The target is the bacterial 50S ribosomal protein L30, a component of the large ribosomal subunit, and the binder is a nanobody. Residues are numbered sequentially along each chain as shown.

Target sequence: MTDVATKPKGPSRRARKAAGGRAIKVTLVRSLIGSPRDQRETAKGLGLRKLRSHAVLEDTPAVRGMVRKIAHAVEVETVEKP

Starting nanobody: QVQLVESGGGVVQPGRSLRLSCAASGSISSIRFMGWYRQAPGKQRELVASIMVGSGITNYADSVKGRFTISRDNSKNTMYLQMNSLKPEDTAVYYCYALTNTDIDDDTVYVRLYWGQGTQVTVSS

A model of the two together, with the target as the first chain:
Amino acid sequence: MTDVATKPKGPSRRARKAAGGRAIKVTLVRSLIGSPRDQRETAKGLGLRKLRSHAVLEDTPAVRGMVRKIAHAVEVETVEKP
Amino acid sequence: QVQLVESGGGVVQPGRSLRLSCAASGSISSIRFMGWYRQAPGKQRELVASIMVGSGITNYADSVKGRFTISRDNSKNTMYLQMNSLKPEDTAVYYCYALTNTDIDDDTVYVRLYWGQGTQVTVSS
Repeated sequence: MTDVATKPKGPSRRARKAAGGRAIKVTLVRSLIGSPRDQRETAKGLGLRKLRSHAVLEDTPAVRGMVRKIAHAVEVETVEKP
Repeated sequence: QVQLVESGGGVVQPGRSLRLSCAASGSISSIRFMGWYRQAPGKQRELVASIMVGSGITNYADSVKGRFTISRDNSKNTMYLQMNSLKPEDTAVYYCYALTNTDIDDDTVYVRLYWGQGTQVTVSS
């Protein structure tokens, strides 16, 4: 049994409440091969270039709207802003 | 860091046009998306249009499709929003934004949003 692929460094992986500055970590978990070009380009623009790539973004309605376009291919978790 | 400077807002009559500009400076090579949000009094900020850097793929809110056109001049690092057939419900403060990404490690990218100061657009009879 292997550990989770991501091993955050520093104060540990708790969901510390980041007042005024929440972030989300978006992980590409499903291939977008065969998907519409706008979805593929959205993932590329977010830096999600291969399976298991991660993007850390501010948790705002604007960001959530962008992620929704590729929601079927990503996992999203709330994290502390870096 | 990225700095964004908006211009082109104003007061116009319904049915008229305006063109907004957003000039980007600073660490602009990391910009991946640019676009416009707007916020009317008492309303939530909403996406109006976005454009992907490089590919030029655009996205529009349903309320502006066919009337607004987003474009970008790569040589000037400037984004534009052409707003035709303006309606009173288009009255809002329009904010330019830019999305950047920076590698943190092999598998992780940090994504940042930068916002302009906003420019007022008022459509009134």

The starting design lays its long CDR3 along a target strand. The backbones of Asp107, Val109 and Val111 pair with the target's His54 and Val56, while the side chain of Tyr110 rests on Val56 and Pro82. Nearby, Asp107 forms a salt bridge with the target's Lys50, and Asp103 forms one with Arg49. CDR1 and CDR2 cover a target helix: Arg32 and Phe33 sit against Gly45, Phe33 and Met52 reach Thr42, and Ile57 lies over Arg37, Asp38 and Glu41. On a second target helix, Tyr37 and Trp115 of the framework meet Ala62, Leu113 meets Val63, and Tyr97 and Leu99 touch Met66. All the structures here are models, and every verdict on binding comes from a computed estimate of the interface, not from an experiment.

The first variant carries three CDR3 mutations: methionine in place of Leu99, leucine in place of Val109 and leucine in place of Tyr110. It ranks far worse than the starting design, which stays the best design so far. Leu99 had covered the target's Leu46 and Met66, Val109 had touched Gly47 while pairing with the strand, and Tyr110 had lain on Val56 and Pro82. The model places none of the three replacements with confidence. Losing the aromatic ring at 110 may contribute, but the mutations arrive together and their effects can't be separated.

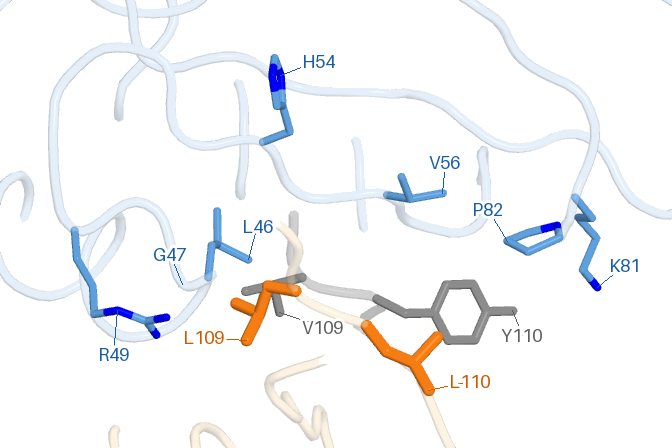
Close-up of leucine in place of Val109 and of Tyr110, laid onto the earlier design's pose, with the old side chains gray, the new ones orange and target residues including Gly47, His54, Val56 and Pro82 blue. These views use one predicted model apiece and draw its polar contacts as dashes; the description keeps to bonds found in a majority of the models.

The next variant puts threonine in place of Asn101 and phenylalanine in place of Leu113, both in CDR3. Its computed binding is about level with the best design so far, which is kept. The Asn101 side chain had hydrogen-bonded to the backbone of the target's Gly45; Thr101 only grazes Gly45 and Leu46. Phe113 still covers Val63, as the leucine did. Elsewhere Val111 gains contact with Leu46 and Tyr97 loses Met66. Phe113 probably fits because it is still hydrophobic, though the pair is tested only as a pair.

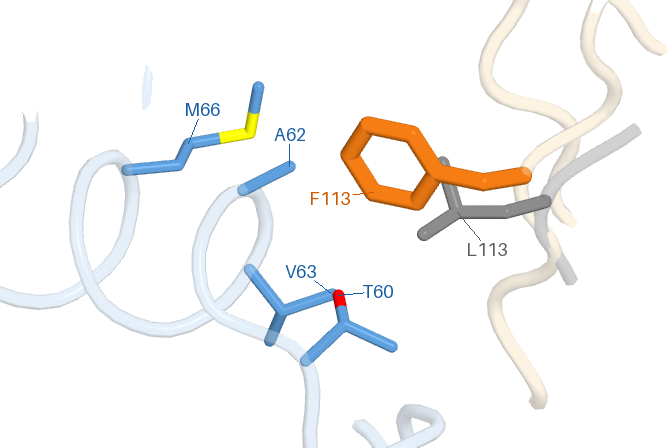
Close-up of phenylalanine in place of Leu113, with the target's Thr60, Ala62, Val63 and Met66.

Two strand-pairing positions change in the following variant: asparagine in place of Val109 and tryptophan in place of Val111. The modelled interface deteriorates, and the starting design remains the best so far. Val109 had paired with His54 and Val56 and touched Gly47; Val111 had paired with Val56 and covered Leu57. Neither new side chain settles into a trusted position. Tryptophan is much larger than valine and may not fit at 111, but asparagine could equally be at fault.

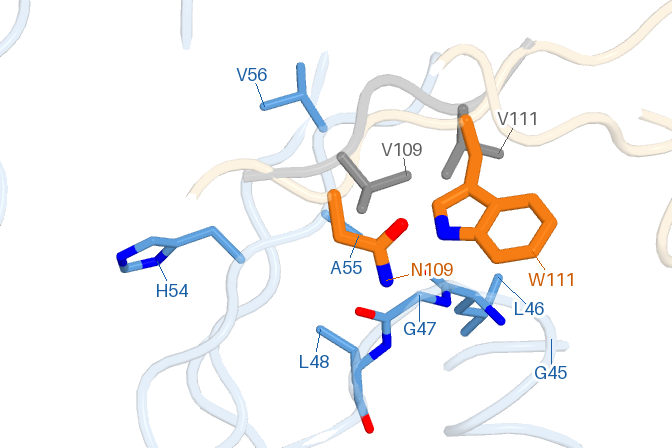
Close-up of tryptophan in place of Val111 and asparagine in place of Val109, laid onto the earlier design's pose, with target residues including Gly47, His54 and Val56.

In CDR2, isoleucine in place of Met52 is tried alone. It is predicted to be beneficial, and this variant becomes the best design so far. Met52 had rested on the target's Glu41 and Thr42, while Ile52 touches only Glu41. The side chain stays hydrophobic, but the contacts shrink, so they don't explain the gain.

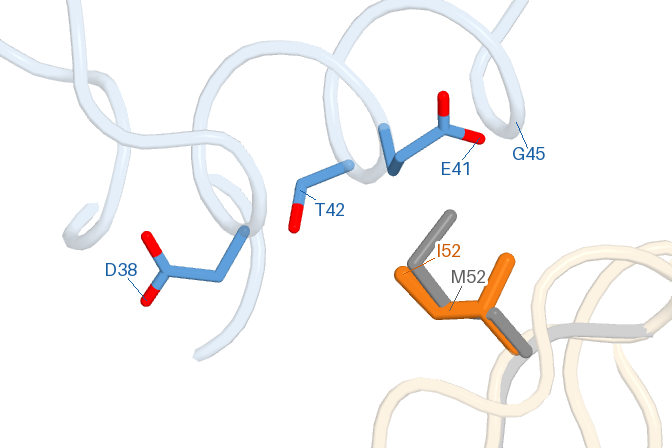
Close-up of isoleucine in place of Met52, with the target's Asp38, Glu41, Thr42 and Gly45.

The same position then takes histidine in place of Ile52. This mutation is predicted to be harmful, and the isoleucine is kept. Ile52 had lain against Glu41; the histidine has no reliable placement there. Its ring is bulkier and more polar than isoleucine, which may suit this tight spot poorly.

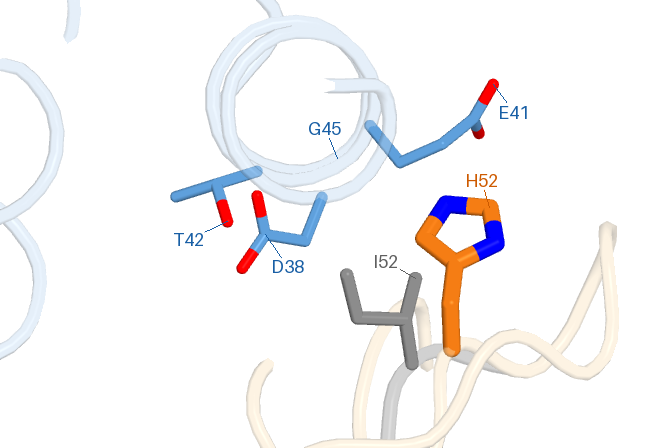
Close-up of histidine in place of Ile52, with the target's Asp38, Glu41, Thr42 and Gly45.

Back in CDR3, a variant combines leucine in place of Val109 with glutamine in place of Tyr110. Computed binding goes down sharply, and the best design so far is unchanged. Val109 had touched Gly47 and paired with the strand at His54 and Val56, with Tyr110 over Val56 and Pro82. Both new residues are modelled without confidence. Glutamine offers no aromatic face to the valine and proline, a plausible cost, but leucine at 109 may matter as much.

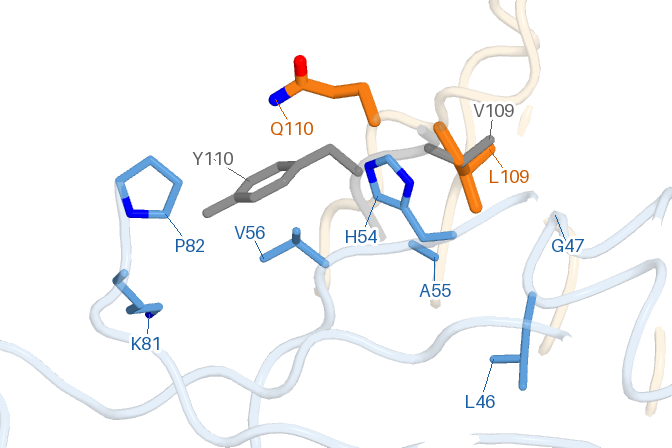
Close-up of leucine in place of Val109 and glutamine in place of Tyr110, with target residues including Gly47, His54, Val56 and Pro82.

Isoleucine in place of Val109 tests that position by itself. It ranks far worse, so valine remains. The change adds just one carbon to a side chain that had sat on Gly47 while its backbone paired with His54 and Val56, yet the model no longer places the residue reliably. The likely inference is that there is little room for extra bulk beside the target here.

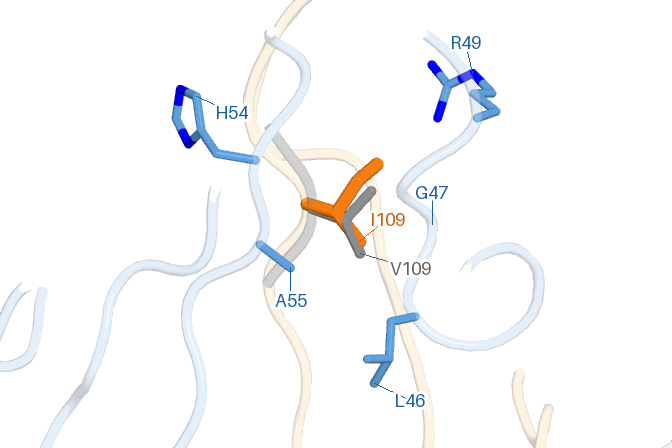
Close-up of isoleucine in place of Val109, with the target's Leu46, Gly47, Arg49, His54 and Ala55.

Another variant brings threonine in place of Asn101 together with threonine in place of Val109. The modelled interface improves, and both mutations are carried forward in the new best design so far. Thr101 gives up the hydrogen bond from Asn101 to the backbone of Gly45 and lies only loosely near Gly45 and Leu46. Thr109 keeps everything Val109 had: contact with Gly47 and backbone pairing with His54 and Val56. Threonine is close to valine in size, which probably lets it fit, but the listed contacts don't show where the gain comes from or which mutation supplies it.

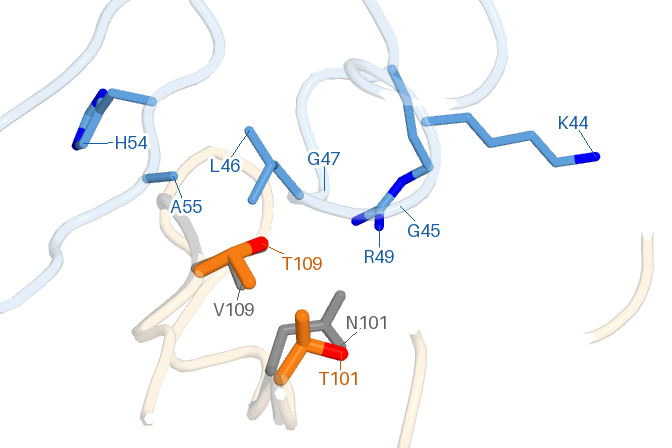
Close-up of threonine in place of Val109 and of Asn101, with target residues including Gly45, Leu46, Gly47 and His54.

Asparagine in place of Val111 comes next, as a single change. It ranks worse, and Val111 stays. On paper the new residue does well: it keeps the backbone pairing with Val56 and the contact with Leu57, and its side chain adds a hydrogen bond to the backbone of Val56. The side chains of Thr101 and Thr109 also gain hydrogen bonds, to the backbones of Gly45 and Leu46. Against that, Tyr37 loses its hydrogen bond to the backbone of Ala62, and Leu99 loses Leu46. A polar amide set against the greasy Leu57 may cost more than its new bond returns.

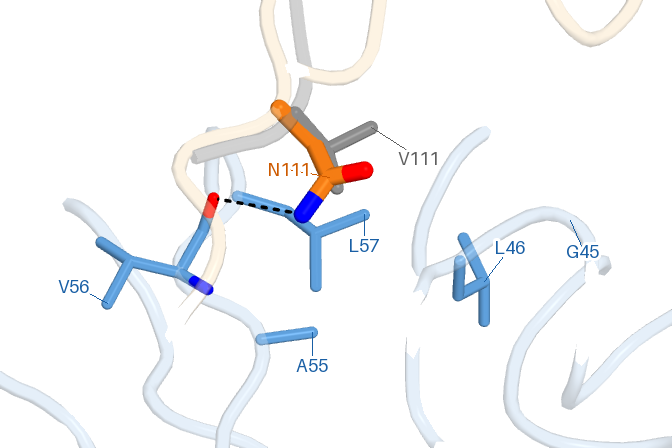
Close-up of asparagine in place of Val111, with the target's Gly45, Leu46, Ala55, Val56 and Leu57.

A broader variant has glutamine in place of Ser55, glutamine in place of Ile57 and tyrosine in place of Leu99. Its computed binding falls a long way, and the best design so far stands. In CDR2, Ser55 had touched Glu41 and Ile57 had covered Arg37, Asp38 and Glu41; in CDR3, Leu99 had sat on Leu46 and Met66. None of the replacements is placed with confidence. All three are larger or more polar than what they replace, but which one does the damage is unknown.

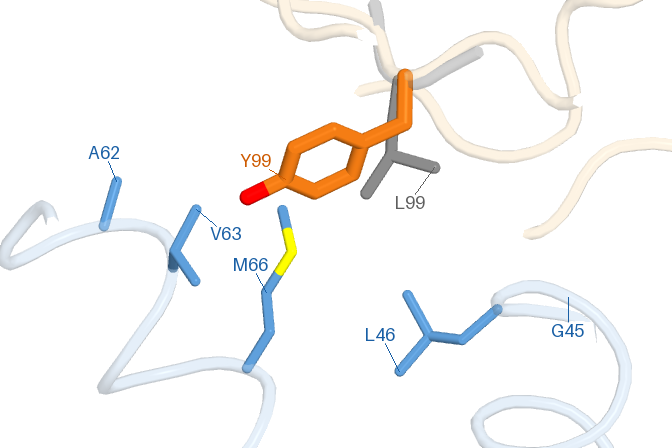
Close-up of tyrosine in place of Leu99, laid onto the earlier design's pose, with the target's Gly45, Leu46, Ala62, Val63 and Met66.

Valine in place of Ile28, in CDR1, is predicted to be neutral, and the best design so far is retained. Neither residue makes a steady contact with the target. Trimming one carbon from a side chain away from the interface would be expected to matter little.

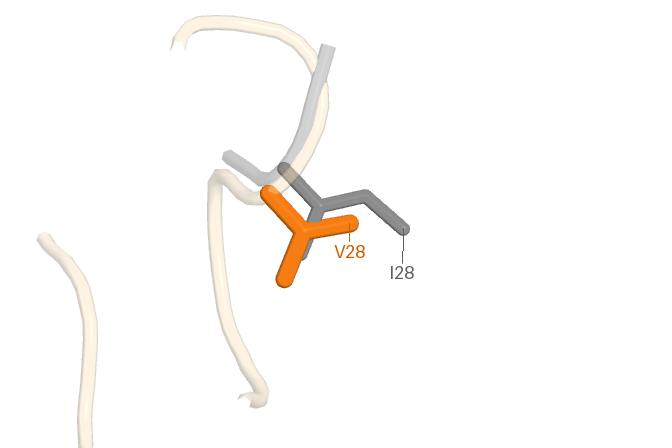
Close-up of valine in place of Ile28, where no target residue is close enough to be drawn.

Position 52 is tested again with phenylalanine in place of Ile52. This single mutation is predicted to be strongly deleterious, and isoleucine stays. Phe52 actually touches more of the target helix, reaching Thr42 as well as Glu41. Its neighbours pay, however: Ser55 loses Glu41, Ile57 loses Asp38, and Tyr37 loses its hydrogen bond to the backbone of Ala62. The large ring probably crowds CDR2 away from its earlier fit.

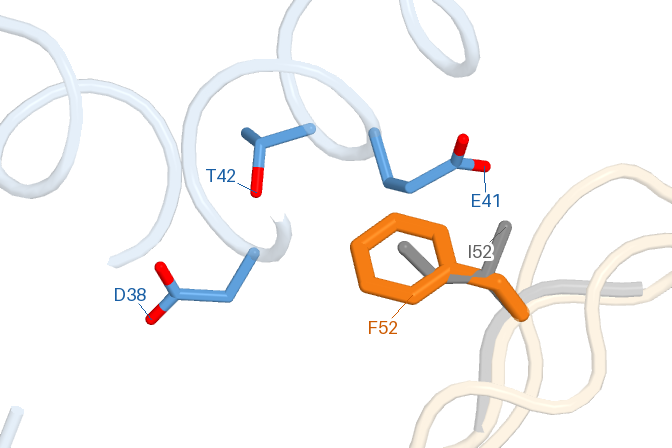
Close-up of phenylalanine in place of Ile52, with the old binder laid onto the new pose and the target's Asp38, Glu41 and Thr42.

A further variant combines lysine in place of Ile52, valine in place of Ile57 and serine in place of Thr108. The modelled interface deteriorates, and none of the three is kept. Lys52 forms a salt bridge with Glu41, but it also lies against the target's Lys44, which carries the same charge as itself. Val57 still reaches Asp38 and Glu41 but not Arg37, and Ser108 stays on His54 without the hydrogen bond Thr108 had made to it. There are gains too: Phe33 reaches Met66, Ser55 hydrogen-bonds to Glu41 and Thr109 touches Ala55, while Tyr97 lets go of Met66. The shorter valine may cover the helix less well, but the losses can't be divided among the mutations.

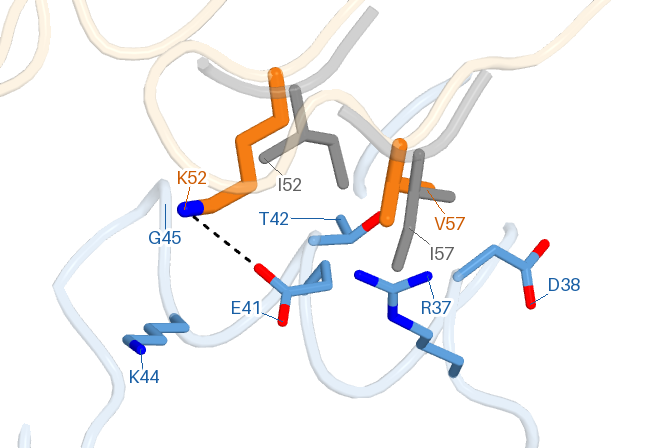
Close-up of valine in place of Ile57 and lysine in place of Ile52, with target residues including Arg37, Asp38, Glu41 and Lys44.

Serine in place of Phe33 and aspartate in place of Ser55 form the next variant. It ranks far worse, leaving the best design so far untouched. Phe33 had covered Thr42, Gly45 and Leu46, and Ser55 had rested on Glu41; neither replacement finds a dependable position. Serine is far too small to fill the space of a phenylalanine, a likely part of the loss, although aspartate also brings a negative charge towards Glu41.

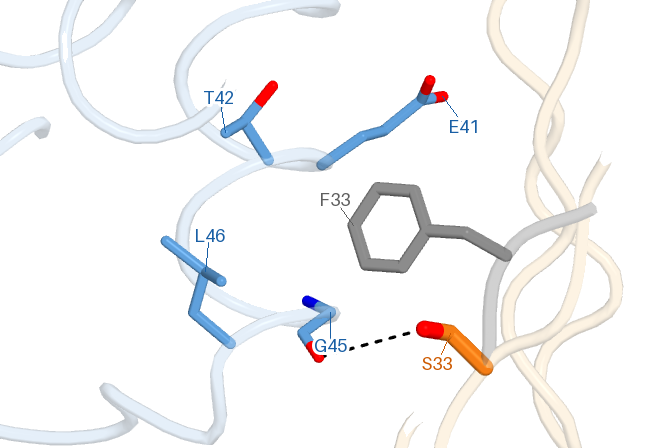
Close-up of serine in place of Phe33, with the target's Glu41, Thr42, Gly45 and Leu46.

Charge changes at several sites when glutamate in place of Ile57, asparagine in place of Asp107 and glutamate in place of Leu113 are combined. Computed binding goes down, and the best design so far holds. Glu57 gains a salt bridge with Lys44 but sits close to the like-charged Glu41. Asn107 keeps its backbone pairing with His54 but loses the salt bridge with Lys50 and a further hydrogen bond from its backbone to His54. Glu113 leaves Val63 for Thr60, hydrogen-bonding to it, and comes near Glu58. Around them, Phe33 trades Thr42 for Met66, Tyr97 trades Met66 for Ala62, Leu99 loses Leu46, and the backbone of Asp106 gains a hydrogen bond to Arg49. Repulsion between acids is a reasonable suspect, though no single mutation can be blamed.

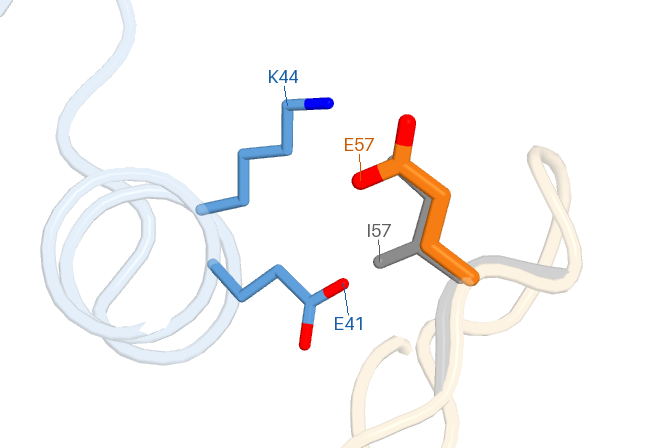
Close-up of glutamate in place of Ile57, with the old binder laid onto the new pose and the target's Glu41 and Lys44.

The last variant has valine in place of Ile28, leucine in place of Ile104 and tryptophan in place of Tyr110. It ranks better, and all three mutations are carried forward. Val28 still makes no steady contact. Leu104 now touches Pro82, which Ile104 did not. Trp110 keeps Val56 and Pro82 and extends to Leu57. Phe33 also gains Met66, while Tyr97 loses it and Leu99 loses Leu46. The broader aromatic surface of tryptophan probably helps on this hydrophobic patch, but Leu104 may share the credit.

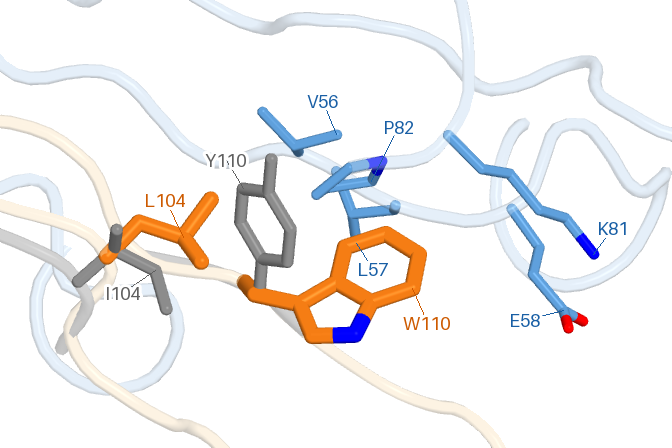
Close-up of tryptophan in place of Tyr110 and leucine in place of Ile104, with target residues including Val56, Leu57 and Pro82.

This variant is the overall best, and its predicted binding is far better than that of the starting design. It carries valine at 28, isoleucine at 52, threonine at 101 and 109, leucine at 104 and tryptophan at 110.

Final nanobody: QVQLVESGGGVVQPGRSLRLSCAASGSVSSIRFMGWYRQAPGKQRELVASIIVGSGITNYADSVKGRFTISRDNSKNTMYLQMNSLKPEDTAVYYCYALTTTDLDDDTTWVRLYWGQGTQVTVSS

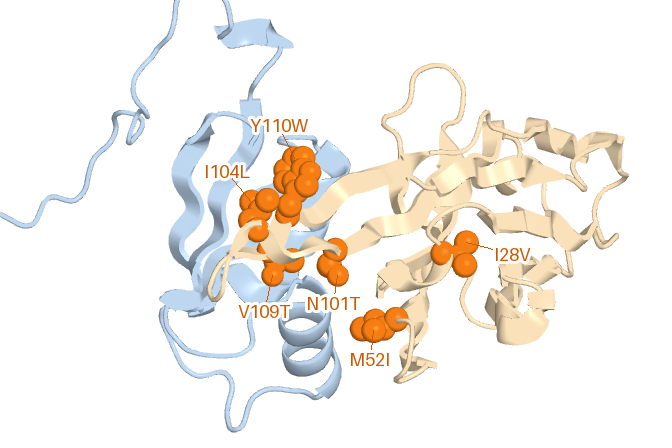
The whole final complex, with the target pale blue, the binder pale orange and the side chains that differ from the start shown as orange spheres.

What the predictions favor is a CDR3 that pairs with the target strand at His54 and Val56, flanked by side chains matched closely in size. At 109, beside Gly47, threonine works in the best design, and isoleucine alone is strongly disfavored; leucine and asparagine appear only in losing combinations. At 111, compact, hydrophobic valine suits Leu46 and Leu57, and asparagine alone does worse despite an extra hydrogen bond. At 110, a broad aromatic side chain looks right for Val56, Leu57 and Pro82, though every test there came with other mutations.

Against the helix around Glu41, position 52 wants isoleucine: methionine, histidine and phenylalanine all rank lower in direct comparison, so neither added bulk nor added contact is a safe guide. With less certainty, because the evidence comes from combinations, the predictions also favor keeping Phe33 over Thr42 and Gly45, a small neutral serine at 55, isoleucine at 57, leucine at 99 over Met66, and Asp107 facing Lys50. Near Glu41 and Glu58, added acids are best avoided. Position 113 seems to accept leucine or phenylalanine by Val63, while position 28, away from the target, offers little to gain.